A tyrosine lies on the helical surface of hemerythrin from Terasakiella, flanked by nonpolar side chains on one side and acidic ones on the other. This surface is the target for a nanobody of 113 residues. Nothing here is measured in the laboratory: a prediction model supplies the structures, and its rating of the interface decides each effect.

The target, possibly one domain of the protein: MIKIEWDDYLATGIDVIDMDHKILLGLINQVFDVGVEKDDAKLTLILESLADYVDEHFKREEILMQICGYKNLEEHKEKHRKITETVQGLFKIYQTNPALVNIDGFQTFLADWLPTHILNEDHGYKDTLLANRDLIEMVKDRI

The starting nanobody: EVQLVESGGGVVQPGGSLRLSCVASRIISNSNIMAWYRQTPGNQRDWLATIFKGGITTYADSVKGRFTVSRDNAKNTVYLQMNSLRPEDTALYYCRDIRNSYWGQGTLVTVSS

Here is the predicted structure of the unmutated complex.
Amino acid sequence: MIKIEWDDYLATGIDVIDMDHKILLGLINQVFDVGVEKDDAKLTLILESLADYVDEHFKREEILMQICGYKNLEEHKEKHRKITETVQGLFKIYQTNPALVNIDGFQTFLADWLPTHILNEDHGYKDTLLANRDLIEMVKDRI
Amino acid sequence: EVQLVESGGGVVQPGGSLRLSCVASRIISNSNIMAWYRQTPGNQRDWLATIFKGGITTYADSVKGRFTVSRDNAKNTVYLQMNSLRPEDTALYYCRDIRNSYWGQGTLVTVSS
């Protein structure tokens, strides 16, 4: 397992999205902290919170990409769907039998995936979303 | 629709403590995700802390160890306990219900000697 630190080059420049990314980073690091302590009850709550928040974050991203007319929206949504299935599927297995889940491997996977997804995929929408800041400002407090 | 009202702000000396409250117009269940933010003039809102289902919390590095978020679902209230306050903590403080994207009006905290 590895802790990740926020670095400013991860920023998309879209405040609500950058805040989501910092929160997700924090949850991934808590899987590290609690996984070392082997507290299964607390780990269950963190994994559930992570699965829920990933879903909320992707909904916000996808709404913003849609209203701004991002041309690669459908490809981006598919990558969101795949990671959502992985996170939710693993959480369901963990609830049934924690011993079947490699928590160290899962935490390391997410700690690598999140920065990589931000830089390779989310930065792809930067120009489109930033060109539509006025539209984003109209809706950001509602998403 | 949820309406959020922050209170508990005021003037405090450096090193002091305050507890902010955020009261919701509808029942806040453990399934709601609630967060605290602050804003200084001329700047965007900064995220401070989030509280999730079951009392799981996350904090921004700038407040970790000094601020504590908690909730009392029976009172439809989320709290922000702020300790070891510094002049740079002076701001308008907001709560937010993330799932429904509702914001409060804010409560002002001033830290000065």

Residues are numbered sequentially along each chain, without an antibody numbering scheme. At the outset, binder I33, F52 and I98 surround that tyrosine, target Y53. Binder CDR2 covers a nonpolar stretch of the helices, while CDR3 and framework residues reach the target's C-terminal tail. Each candidate carries replacements in the nanobody and is compared with the parent, the best design so far.

The first candidate, I56M+I98L, is predicted to bind far worse. In the parent, I56 of CDR2 rests on target L45 and I46, and I98 of CDR3 on target Y53. Both replacements stay hydrophobic but give up the β-branch, and the model finds no reliable pose. Shape may matter here, although the two effects cannot be separated.

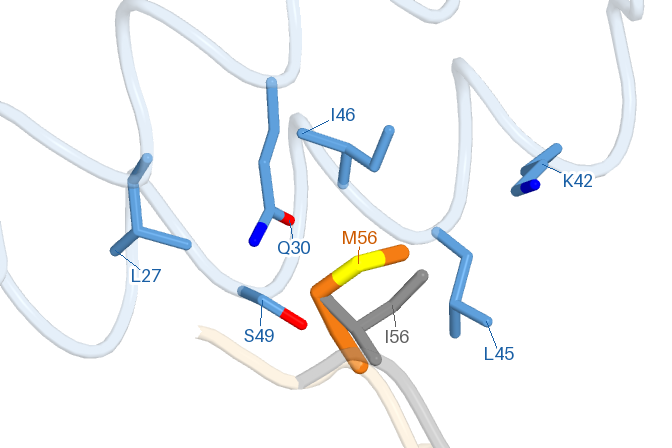
I56M near target K42, L45 and I46, with the old side chain gray, the new one orange and target residues blue. Dashes in these pictures mark polar contacts in a single prediction; a bond that most other predictions lack is treated as absent in the text.

I33L+G54S is inferior by the score. I33 of CDR1 lies against target Y53, and G54 of CDR2 only grazes target L45. Leucine rearranges the same atoms, while serine adds a side chain and restricts the backbone. With no dependable pose to inspect, either could be responsible.

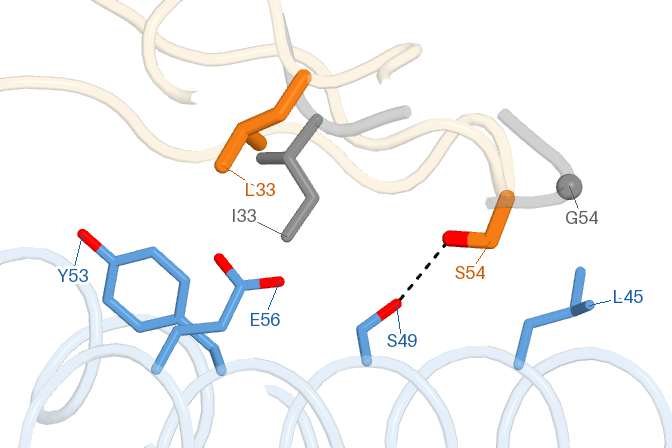
I33L and G54S with target L45, S49 and Y53.

T50V, in CDR2, is expected to enhance affinity greatly. Threonine hardly reaches target I23, whereas valine packs against it. The two are nearly the same size, so the benefit probably comes from offering a nonpolar neighbor a methyl group in place of a hydroxyl. Elsewhere some contacts lapse, while binder Q44, T58 and W103 gain hydrogen bonds to target E137, Q30 and the D141 backbone, respectively. This candidate becomes the parent.

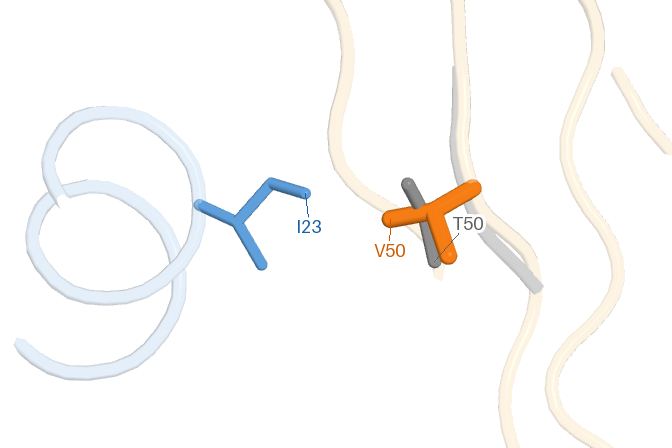
T50V beside target I23.

T57N+R99K is predicted to bind better. Position 57 in CDR2 keeps its hydrogen bond to target Q30, which uses the binder's backbone. In CDR3, R99 forms salt bridges with target D52 and E56; lysine retains the first and still lies along E56. Binder T58 trades its bond to target Q30 for packing on I23, and binder R96 loses its bond to target I143. These contacts do not explain the gain, but both replacements are carried forward.

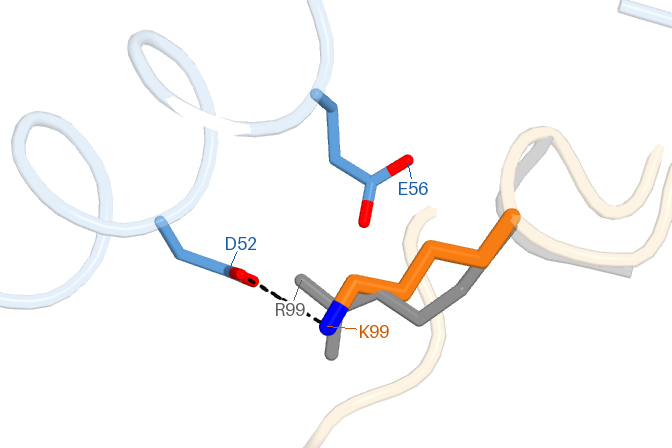
R99K with target D52 and E56.

By the score, I33T is inferior to this new parent. Isoleucine packs against target Y53, but threonine makes no consistent contact, and the salt bridge from binder K99 to target D52 also disappears. The shorter, more polar side chain is presumably a poor partner for the aromatic ring.

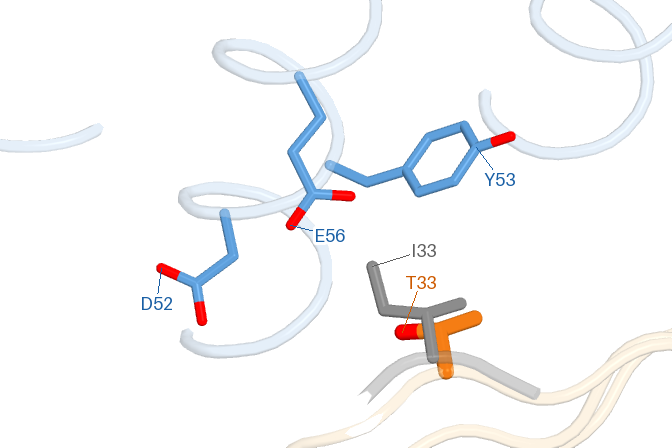
I33T near target D52, Y53 and E56.

R96T is expected to reduce affinity sharply. The parent's arginine extends from CDR3 to donate a hydrogen bond to the backbone of target D141. Threonine lacks both its reach and its charge, which may be why no convincing complex emerges.

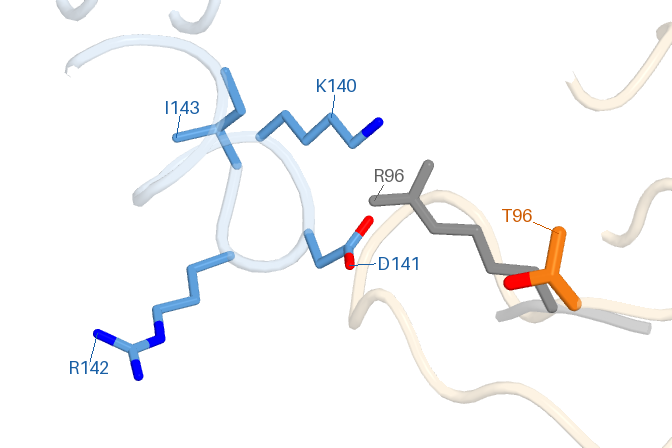
R96T facing target residues K140 to I143.

R96Q+S101W is also predicted to bind far worse. Glutamine loses the bond to target D141 and finds no stable substitute. S101 of CDR3 is hydrogen-bonded to the backbone of target R142, whereas tryptophan lies against target V16, R60 and I143. The pose shifts, binder K99 loses its salt bridge, and binder R45 comes close to the like charge of target K140. The new packing apparently cannot repay these losses.

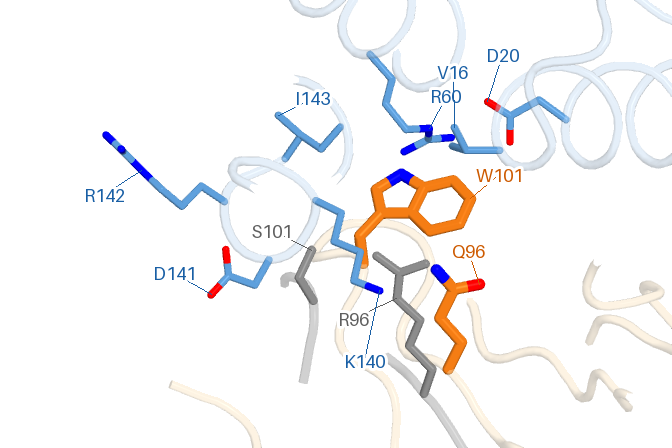
S101W and R96Q with target V16, R60 and K140 to I143.

For V50W+S101I, a large drop in affinity is expected. Valine fits against target I23, where tryptophan may be too bulky, and isoleucine has no hydroxyl to offer the backbone of target R142. The model cannot place the nanobody reliably, so both explanations remain conjectures.

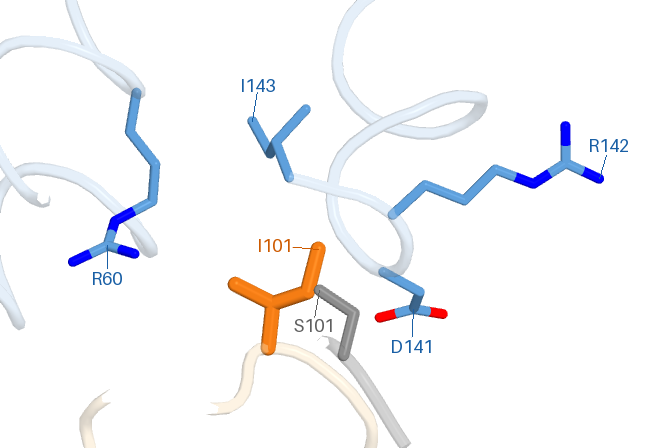
S101I near target R60, D141, R142 and I143.

I56R+T58S proves far inferior by the score. These CDR2 replacements put a charge where isoleucine meets target L45 and I46, and remove a methyl group from the threonine touching target I23. No trustworthy pose results. Either change could plausibly weaken the nonpolar contact.

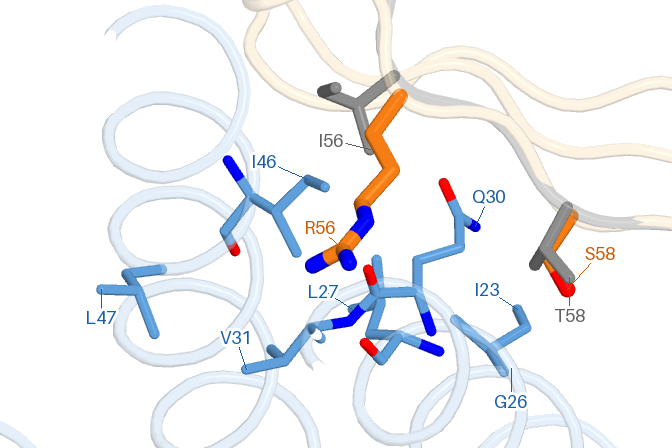
I56R and T58S laid onto the parent's pose, near target I23, L27, Q30 and I46.

N32S+T58V is predicted to bind better. Position 32 in CDR1 has no lasting target contact before or after. At position 58, threonine packs against target I23 alone, while valine also engages L27. Binder W47 adds contact with target K22, and binder R96 regains its bond to the target I143 backbone. The methyl-for-hydroxyl exchange recalls T50V, though a contribution from N32S cannot be excluded. The pair joins the parent.

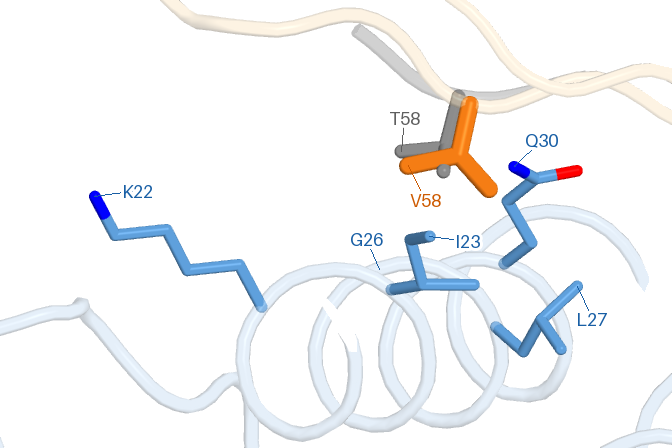
T58V with target I23, G26, L27 and Q30.

F52Y+R96Q is expected to reduce affinity severely. F52 of CDR2 sits among target L27, S49 and Y53, and R96 holds the backbone of target I143. The candidate adds a hydroxyl to the first and shortens and neutralizes the second, leaving no credible pose.

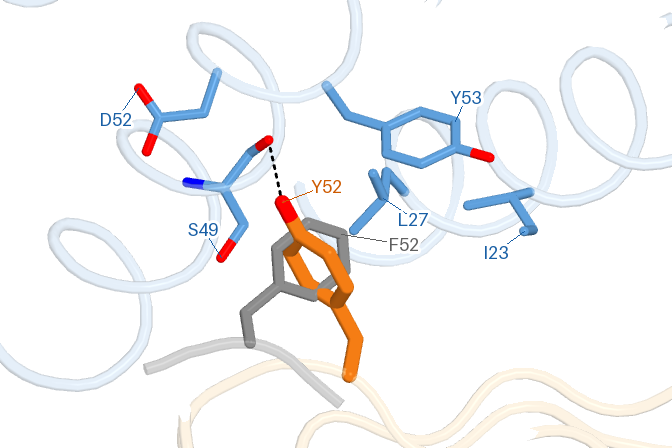
F52Y with target L27, S49 and Y53.

F52Y alone is likewise far inferior by the score, and again the pose is uncertain. The added hydroxyl is therefore sufficient for a large predicted loss. The space bounded by target L27, S49 and Y53 may lack room for it, or a suitably placed hydrogen-bond partner.

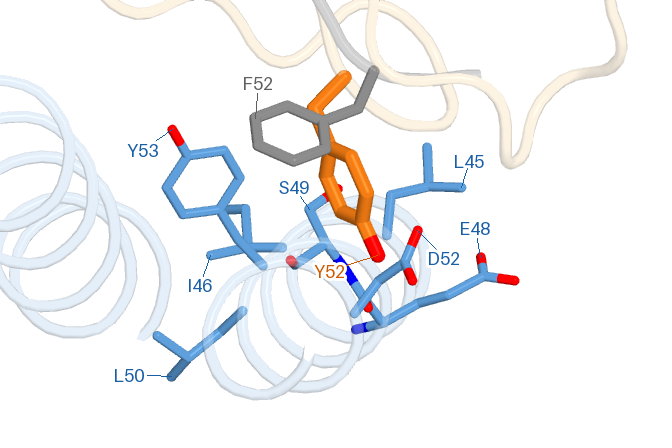
F52Y laid onto the parent's pose, near target I46, S49, L50 and Y53.

The candidate F52M+G54R is predicted to bind worse. Methionine keeps the phenylalanine's three target partners, and arginine packs against target L45, which glycine only brushes. Binder K53 gains a salt bridge to target D52 as binder K99 loses one, and contacts with target K22 and K42 lapse. A flexible chain may fill the site less well than a ring, but G54R could equally be the cause.

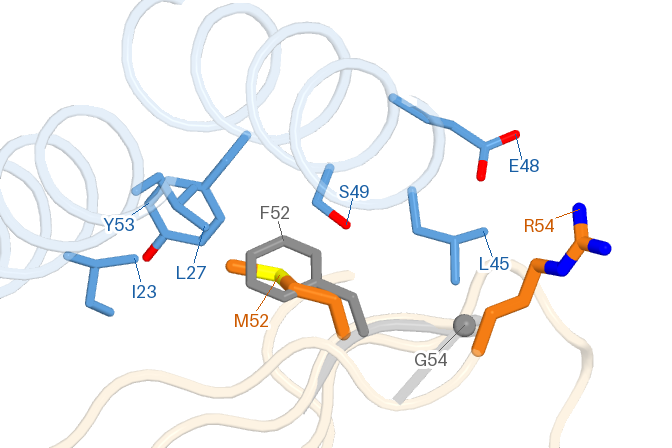
F52M and G54R with target L27, L45, S49 and Y53.

A steep fall in affinity is expected from V58D. Valine covers target I23 and L27, whereas aspartate only skims G26, L27 and Q30. Binder R96 also ends up near the like charge of target R60. A carboxylate favors water and is probably ill suited to this nonpolar patch.

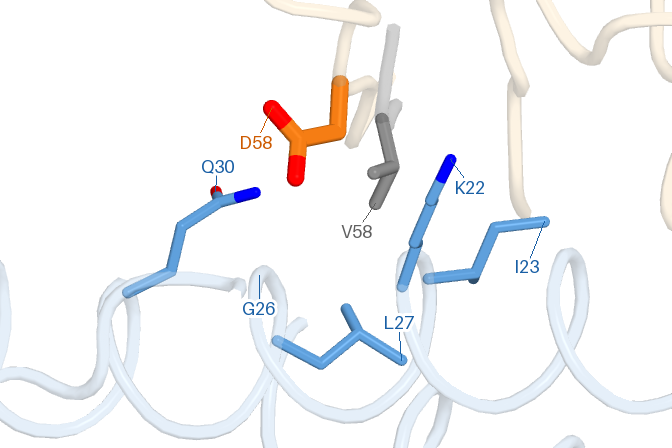
V58D with target I23, G26, L27 and Q30.

With V58P, the nanobody is predicted to bind far worse. Proline still touches target I23 but misses L27. Its neighbors suffer too: binder N57 loses its backbone bond to target Q30, and binder I56 its contact with target K42. The ring likely distorts the local backbone, so nonpolar character alone is not enough.

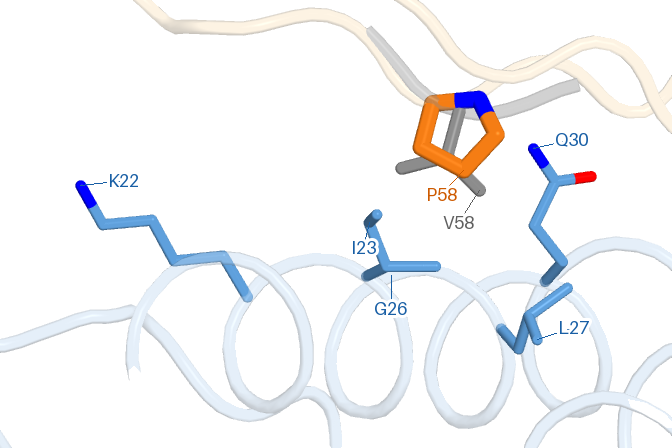
V58P with target I23, L27 and Q30.

R96W is inferior by the score. Tryptophan packs against target D141 but gives up the arginine's bond to the target I143 backbone, and binder Q44 loses its bonds to target E137 and K140. The loss is smaller than that predicted earlier for threonine, perhaps because a large side chain still reaches the tail.

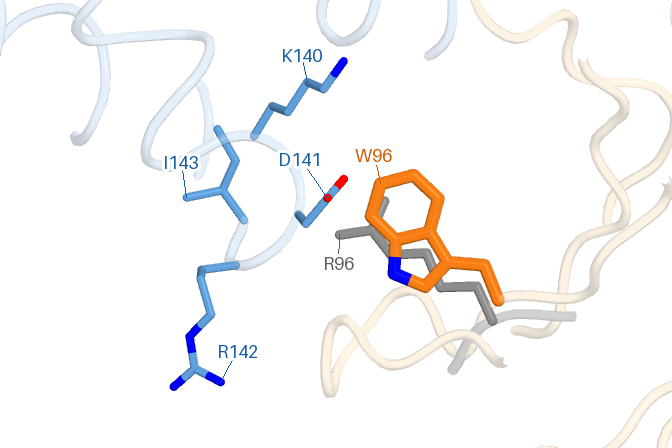
R96W beside target residues K140 to I143.

The best design overall combines N32S, T50V, T57N, T58V and R99K. It has a confidently modelled interface and is predicted to bind far better than the starting nanobody.

Its sequence: EVQLVESGGGVVQPGGSLRLSCVASRIISNSSIMAWYRQTPGNQRDWLAVIFKGGINVYADSVKGRFTVSRDNAKNTVYLQMNSLRPEDTALYYCRDIKNSYWGQGTLVTVSS

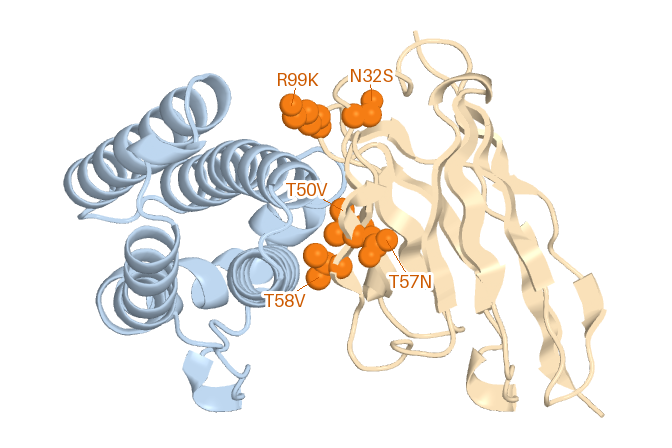
The final complex, with the target pale blue, the binder pale orange and side chains that differ from the start as orange spheres.

For this target, the predictions favor closely fitted nonpolar side chains against the helices. Binder positions 50 and 58 do best with valine, facing target I23 and, for position 58, L27 as well. Phenylalanine at 52 and isoleucine at 33 suit target Y53. Isoleucine at 56 covers target L45 and I46, though it is replaced only alongside other changes.

Around this core, the predictions favor polar partners: a positive residue at binder position 99 for target D52, and arginine at 96 for the backbone of the tail. Binder Q44, R45, S101 and W103 also hold the tail region in the model. The clearest things to avoid are tyrosine at 52, aspartate or proline at 58, threonine at 33 and loss of the arginine at 96. Evidence from paired replacements also counsels caution with bulky residues at 50 and 101.